# Mutational analysis of a nanobody against ribosome-binding factor A

A phenylalanine, set in a loop between an arginine and the start of a β-strand, was the most distinctive residue of the site on the target, ribosome-binding factor A from Spirochaetales. All structures and binding effects described here were predicted computationally, not measured.

Target sequence: MSEYSGKRLENRILETISTMIVNGMIKNPNLSRFTSITEVDLSSDNANATVYVSCADERGLDKTVRALNSASGFIQTHIAKVLKTRNTPKLLFKADNSFIEGERLNNIIDEAMGRK

Starting nanobody sequence: EVQLVESGGGLVQPGGSLRLSCVGSGRHSNFLSMGWYRQAPGQEPEFLARILFLKLTSYADSVKGRFTISRDLAKSTVYLQMDYLKPEDTAVYYCNAYGGRYGVEAWGQGTQVTVSS

Predicted structure:
Amino acid sequence: MSEYSGKRLENRILETISTMIVNGMIKNPNLSRFTSITEVDLSSDNANATVYVSCADERGLDKTVRALNSASGFIQTHIAKVLKTRNTPKLLFKADNSFIEGERLNNIIDEAMGRK
Amino acid sequence: EVQLVESGGGLVQPGGSLRLSCVGSGRHSNFLSMGWYRQAPGQEPEFLARILFLKLTSYADSVKGRFTISRDLAKSTVYLQMDYLKPEDTAVYYCNAYGGRYGVEAWGQGTQVTVSS
């Protein structure tokens, strides 16, 4: 799969969704406040986007993914408005299980969350 | 490949302020952690501040209350606002990105900050 095709659109979608999360536009109590979008992977025809999600609180990740999928139509509509796309990809949110794990990242998260 | 470019360094008087910028470019600017380190001559590198998961901030005790990290996602930019600067803040300041899906770490080339009368 070539990442050159659609790479700019992937980045714009990632930024748009991240901005929606930061600005509180997605009104769902199960959406973790400390959510990150780690990747957007567009299909070759740009019809579908898989959106990978991570949370600072691992226990809230599944709830957050479900909350985002419940709002996927709303999010898609907003992306269409901001990016002015005629054919905006359908969104599927998935938990990001491909983190590069290590003691350093875990320690950084624990400090920021107050779990030391 | 991600590239990070710092700017905003310079000479400032004690008590002054500077705002550093770090612009990310390239394949993916979606690291879980983005932040700042500094290194003064003859010293070990020192962590200053980071943003995790879009909004979660962490600061070194030495700069807490004086430095503020922030992010503009649309511009792929992270900022370090430095207030009440002291001569001991003199160092090269480096932007760092860490913990991405495709990459582990990226560093900028650094920007010099000098606090002197």

Numbering ran sequentially along each chain and followed no antibody scheme. Each mutant was compared with its parent, the best design up to that point.

## K55D

K55D reversed a charge in the nanobody's second complementarity-determining region (CDR2) and reduced predicted binding. Neither parent nor mutant could be placed reliably on the target, so contacts could not explain the loss.

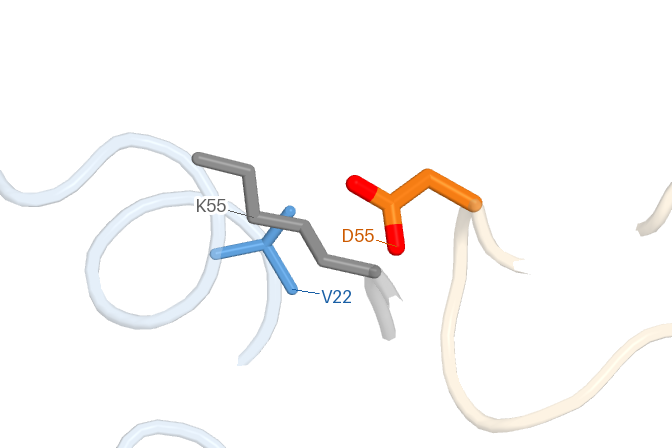
K55D near target Val22, with the old side chain in gray, the new one in orange and the target in blue. Throughout, dashed lines are the polar contacts of just the one model drawn; the text counts only contacts that most of the models share.

## L54N

With L54N, also in CDR2, predicted binding was reduced. A polar amide replaced a hydrophobic side chain, but both complexes were too uncertain to interpret.

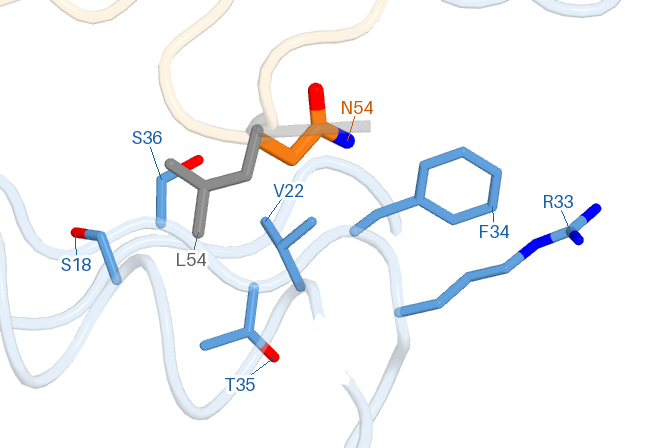
L54N with target Ser18, Val22 and Arg33 to Ser36.

## N30S

The CDR1 mutation N30S improved predicted binding, and this mutant became the parent. The nanobody now adopted a defined position, with its Ser30 grazing target Thr38 and Phe99. Such light contact hardly explained the gain, although the smaller residue may have helped the loop settle.

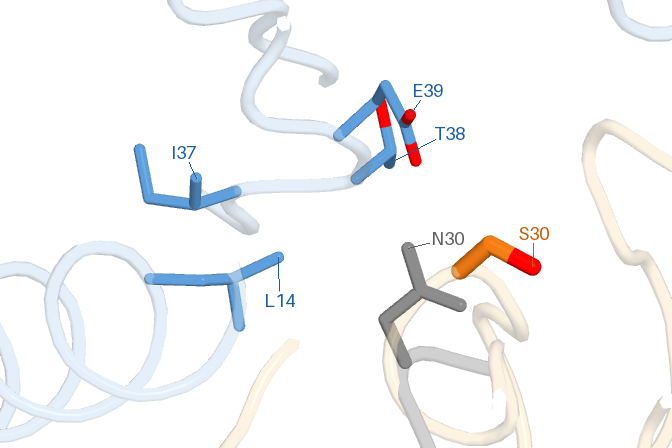
N30S with target Leu14, Ile37, Thr38 and Glu39.

## K55D on the N30S parent

Repeated on the new parent, K55D greatly reduced predicted binding. Nanobody Lys55 had hydrogen-bonded to the backbone of target Arg33 and rested against Phe34, whereas the mutant had no reliable placement. Aspartate, being short and unable to donate that bond, probably replaced neither interaction.

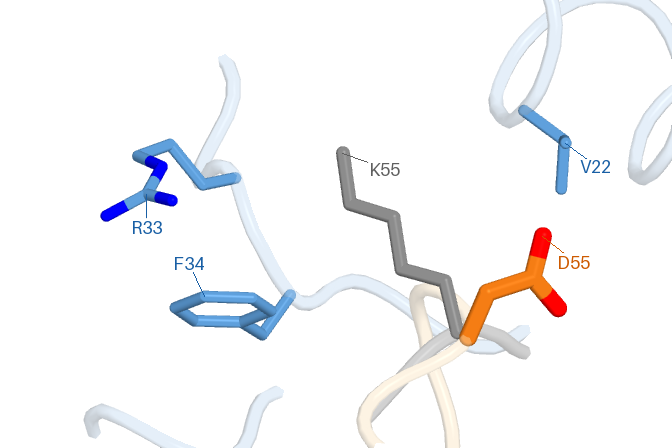
K55D overlaid on the parent's pose, with target Val22, Arg33 and Phe34.

## R50G

R50G removed a CDR2 side chain, and predicted binding was sharply reduced. Nanobody Arg50 had lain against Ile108 in a target helix; with glycine, the complex became uncertain. Lost packing and a looser backbone may both have contributed.

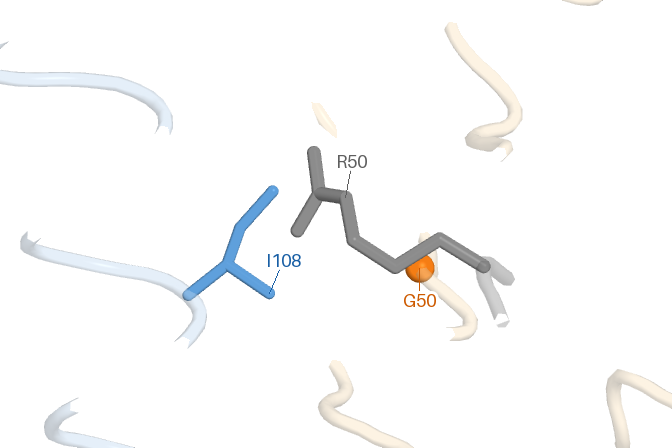
R50G with target Ile108.

## L56F

Introducing L56F into CDR2 reduced predicted binding. Nanobody Leu56 had occupied a hydrophobic patch formed by target Phe34, Ala112 and Met113. The mutant could not be positioned confidently, perhaps because the rigid ring fitted poorly in this parent's version of the loop.

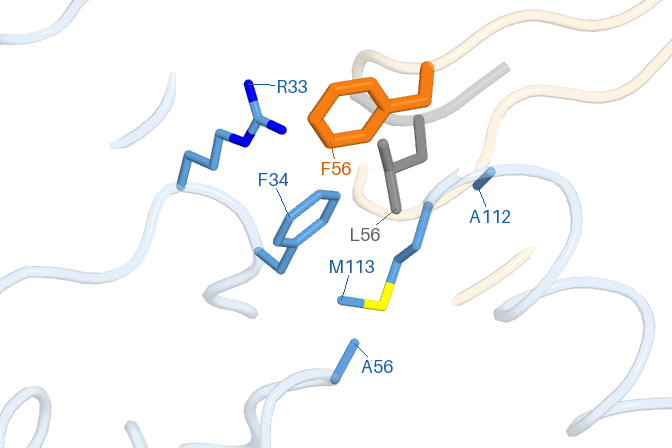
L56F with target Arg33, Phe34, Ala56, Ala112 and Met113.

## S33A, F53G, L56F and Y98L

Together, S33A in CDR1, F53G and L56F in CDR2, and Y98L in CDR3 greatly improved predicted binding, and all four were carried forward.

Nanobody Phe53 had packed against target Phe34, Ser36, Ser54, Cys55, Ala56 and Ile109, whereas glycine only skimmed Phe34 to Ser36. The new Phe56 kept leucine's contacts with target Phe34 and Ala112 but exchanged Met113 for Arg33. Nanobody Tyr98 had spanned target Arg104, Leu105 and Ile108, of which leucine retained Leu105. Nanobody Ala33 brushed the same Leu105, where serine had made no lasting contact.

The nanobody also shifted. Its Leu32 gained packing against target Ala56, Glu101 and Leu105, its Lys55 released target Arg33 and Phe34, and its Arg101 left target Glu39. Removing two bulky rings may have allowed a new seating that accommodated Phe56, which had been unfavorable alone, but no single mutation could be credited.

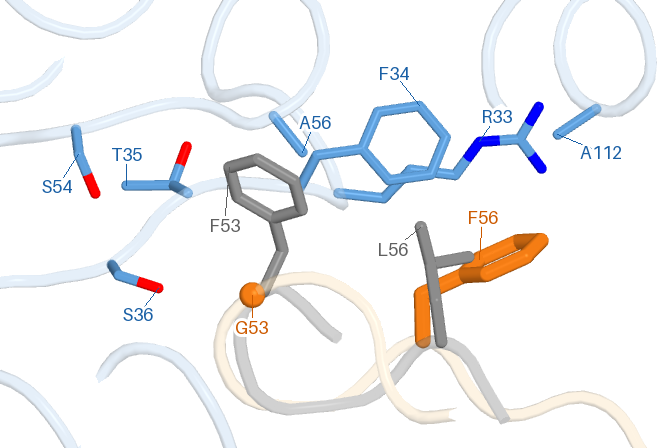
F53G and L56F with target Arg33 to Ser36, Ser54, Ala56 and Ala112.

## G103P

In the CDR3 mutant G103P, predicted binding was greatly reduced. The glycine had only brushed target Ile100, so lost contact scarcely explained why the complex became ill-defined. Proline may have forbidden the backbone shape this loop needed.

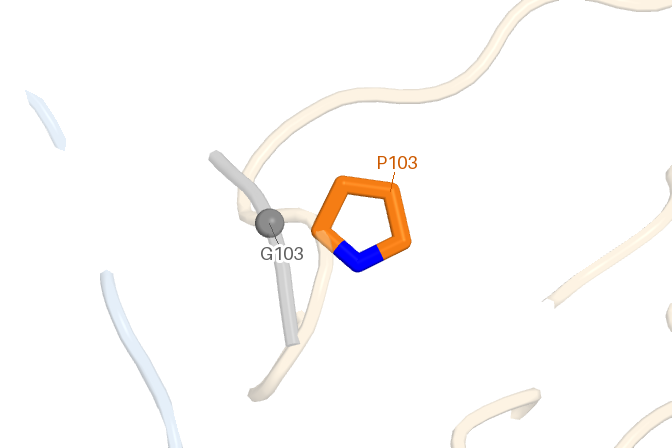
G103P overlaid on the parent's pose, with no target residue near enough to draw.

## G53N

G53N returned a side chain to this CDR2 position and strongly reduced predicted binding. Nanobody Gly53 had lightly touched target Phe34, Thr35 and Ser36, while the mutant found no dependable position. The shifted interface possibly left too little room for asparagine.

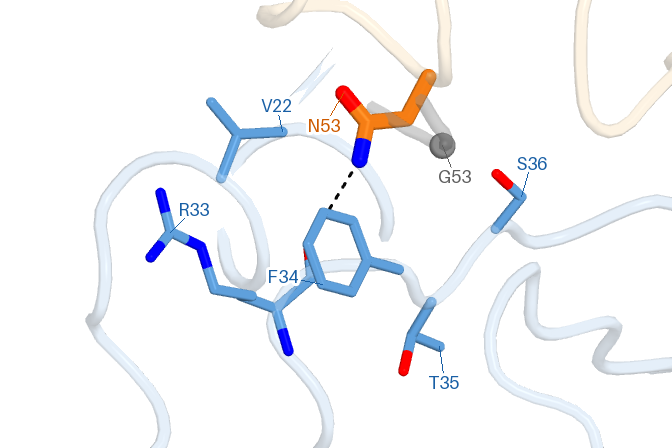
G53N with target Val22 and Arg33 to Ser36.

## L98Q

The CDR3 mutation L98Q left predicted binding much reduced. Nanobody Leu98 had packed against the target's helical Leu105, and no clear arrangement emerged with glutamine. Although similar in size, this polar residue was probably a poor partner for leucine.

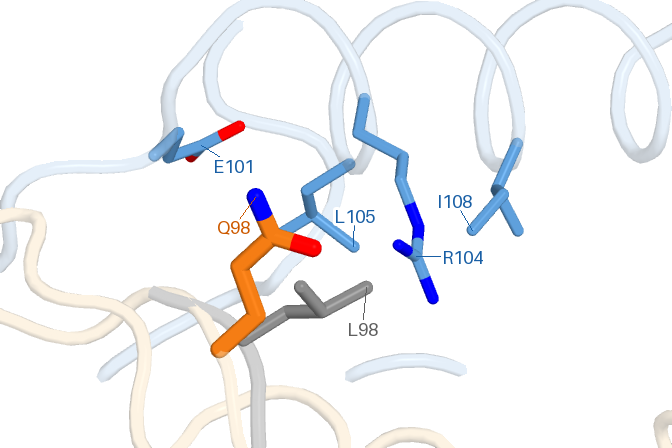
L98Q overlaid on the parent's pose, with target Glu101, Arg104, Leu105 and Ile108.

## L54S, G100Y, R101L and E105W

Combining L54S in CDR2 with G100Y, R101L and E105W in CDR3 greatly reduced predicted binding. In the parent, nanobody Leu54 packed against target Ser18, Ile21, Val22 and Ser36 and formed a main-chain hydrogen bond with Thr35. Nanobody Gly100 bonded similarly to target Ile100. Nanobody Arg101 formed a salt bridge with target Asp96, hydrogen-bonded to Ser98 and lay against Ser98 and Phe99, while nanobody Glu105 paired with target Arg104.

The mutant had no trustworthy placement. Losing the salt bridges and hydrophobic packing was a plausible cause, but the effects were inseparable.

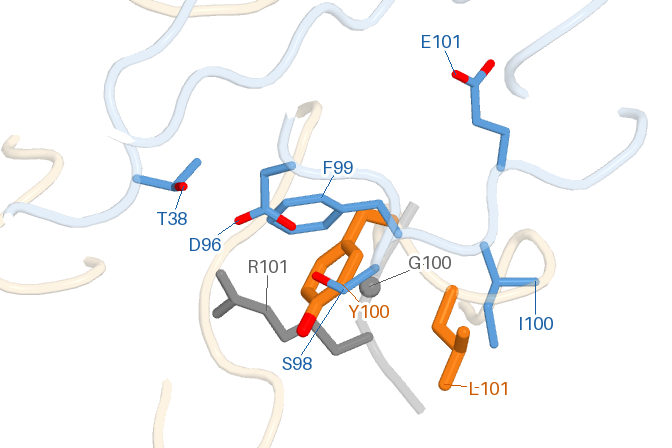
R101L and G100Y overlaid on the parent's pose, with target Thr38, Asp96 and Ser98 to Glu101.

## S30L, F31V, F56L and G99K

S30L, F31V, F56L and G99K spanned all three CDRs, and predicted binding was sharply reduced. Nanobody Ser30 and Phe31 had grazed target Phe99, and nanobody Gly99 had skimmed target Phe99 to Glu101 and Leu105. Only Phe56 had packed substantially, against target Arg33, Phe34 and Ala112. Loss of that ring or crowding by lysine might have mattered, but the uncertain complex identified no cause.

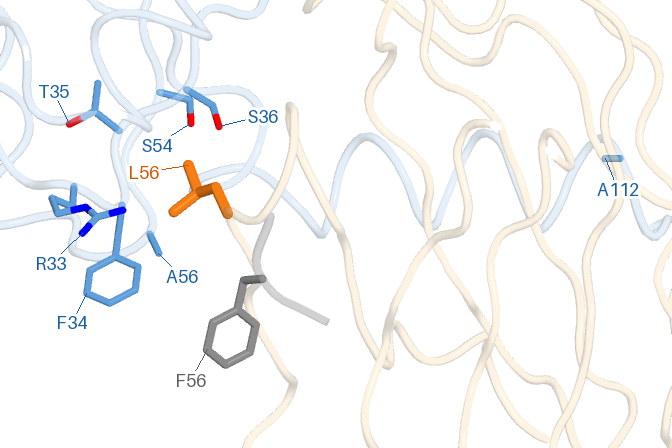
F56L with target Arg33 to Ser36, Ser54, Ala56 and Ala112.

## F56Y, G100L, R101N and Y102V

The mutant carrying F56Y, G100L, R101N and Y102V showed greatly reduced predicted binding and no settled orientation. Asparagine could not preserve the salt bridge to target Asp96, and tyrosine added a hydroxyl to the ring that had met target Phe34. Nanobody Gly100 had hydrogen-bonded to target Ile100, which nanobody Tyr102 had lightly touched. Any of these replacements could have contributed.

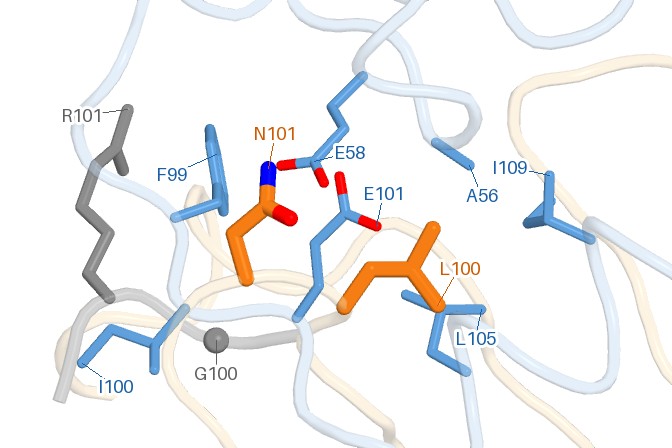
R101N and G100L overlaid on the parent's pose, with target Ala56, Glu58, Phe99 to Glu101, Leu105 and Ile109.

## S30N, F56I, G103A and E105D

When S30N, F56I, G103A and E105D were combined, predicted binding was greatly reduced and the complex lost definition. These mutations reversed N30S, removed the ring beside target Phe34, added a methyl group near target Ile100 and shortened the acid paired with target Arg104. Each was chemically modest, and their individual costs remained unknown.

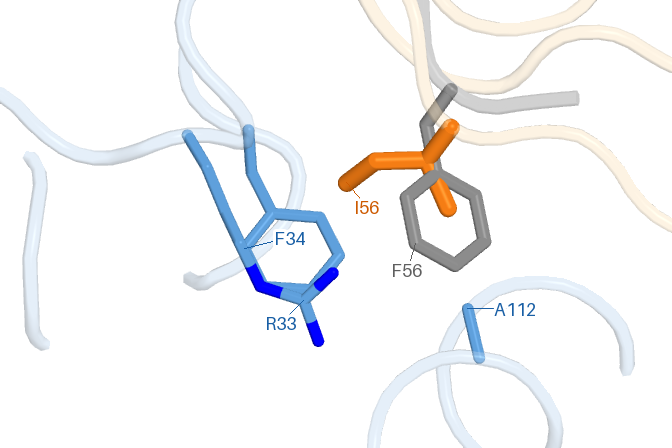
F56I with target Arg33, Phe34 and Ala112.

## L52I

L52I in CDR2 improved predicted binding and was retained in the parent. Nanobody residue 52 still packed against target Phe34, but its partner on the target helix changed from Ile108 to Ile109. Branching nearer the backbone may have fitted this hydrophobic surface better.

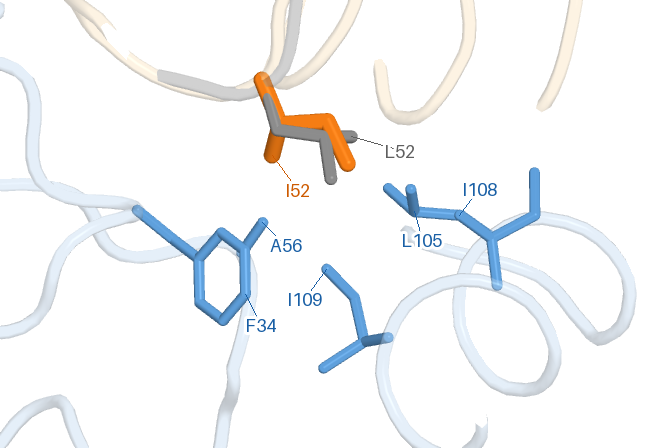
L52I with target Phe34, Ala56, Leu105, Ile108 and Ile109.

## N96W

With N96W, at the base of CDR3, predicted binding was strongly reduced. Nanobody Asn96 had made marginal contact with target Arg104, and the mutant could not be placed reliably. The large indole may have crowded the interface or the nanobody's own loop.

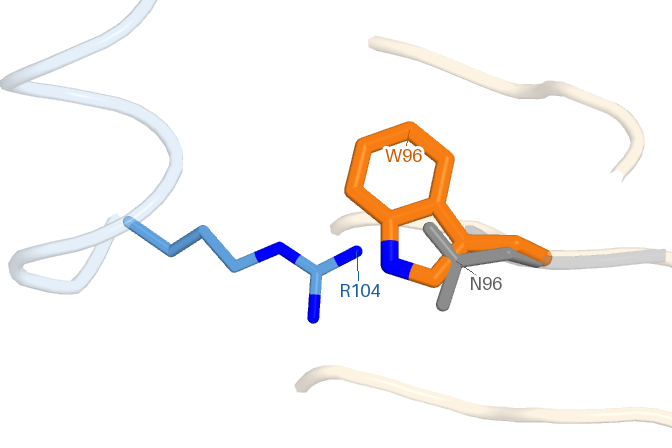
N96W overlaid on the parent's pose, with target Arg104.

## L54I

L54I in CDR2 left predicted binding essentially unchanged, so the parent was kept. Isoleucine preserved the packing against target Ser18, Ile21 and Ser36 and the main-chain bond to Thr35. It also reached target Val22, without evident benefit.

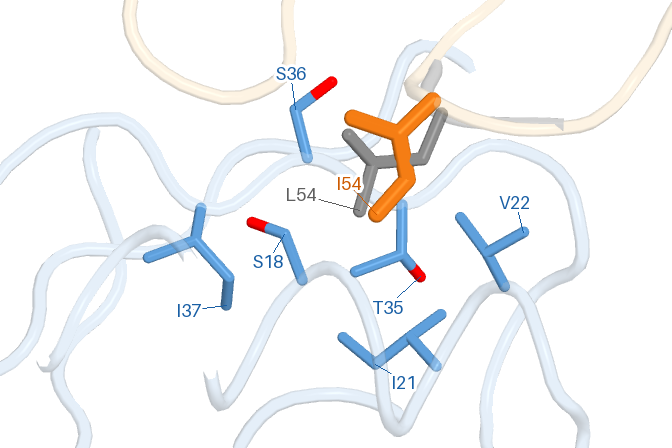
L54I with target Ser18, Ile21, Val22 and Thr35 to Ile37.

## N30S, S33A, L52I, F53G, L56F and Y98L in combination

The best design carried these six mutations, and its predicted binding was greatly improved over the start, with a confidently modelled interface.

Final nanobody sequence: EVQLVESGGGLVQPGGSLRLSCVGSGRHSSFLAMGWYRQAPGQEPEFLARIIGLKFTSYADSVKGRFTISRDLAKSTVYLQMDYLKPEDTAVYYCNALGGRYGVEAWGQGTQVTVSS

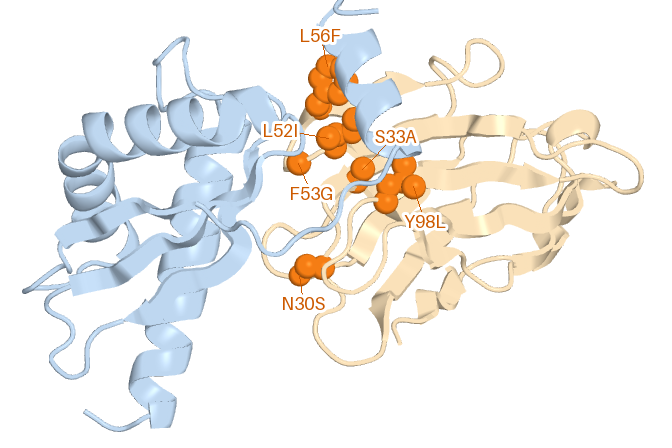
The final complex, with the target in pale blue, the nanobody in pale orange and mutated side chains as orange spheres.

The predictions favored hydrophobic coverage of target Phe34 and the helix bearing Leu105, Ile109 and Ala112, supplied by nanobody Leu32, Ile52, Phe56 and Leu98. Phe56 appeared in an improved design only alongside Ala33, Gly53 and Leu98. Nanobody position 54 accepted leucine or isoleucine against target Ile21, and the long side chains of nanobody Arg50 and Lys55 finally lay against target Ile108 and Val22, respectively.

Around target Phe99, the favored design offered complementary charges and small residues. Nanobody Arg101 and Glu105 paired with target Asp96 and Arg104, and nanobody Gly100 bonded to the backbone of target Ile100, although none of these three positions was mutated alone. Serine was preferred at nanobody position 30, and glycine at 53 and 103. The predictions argued against glycine at nanobody position 50, asparagine at 53 or 54, aspartate at 55, tryptophan at 96, glutamine at 98 and proline at 103.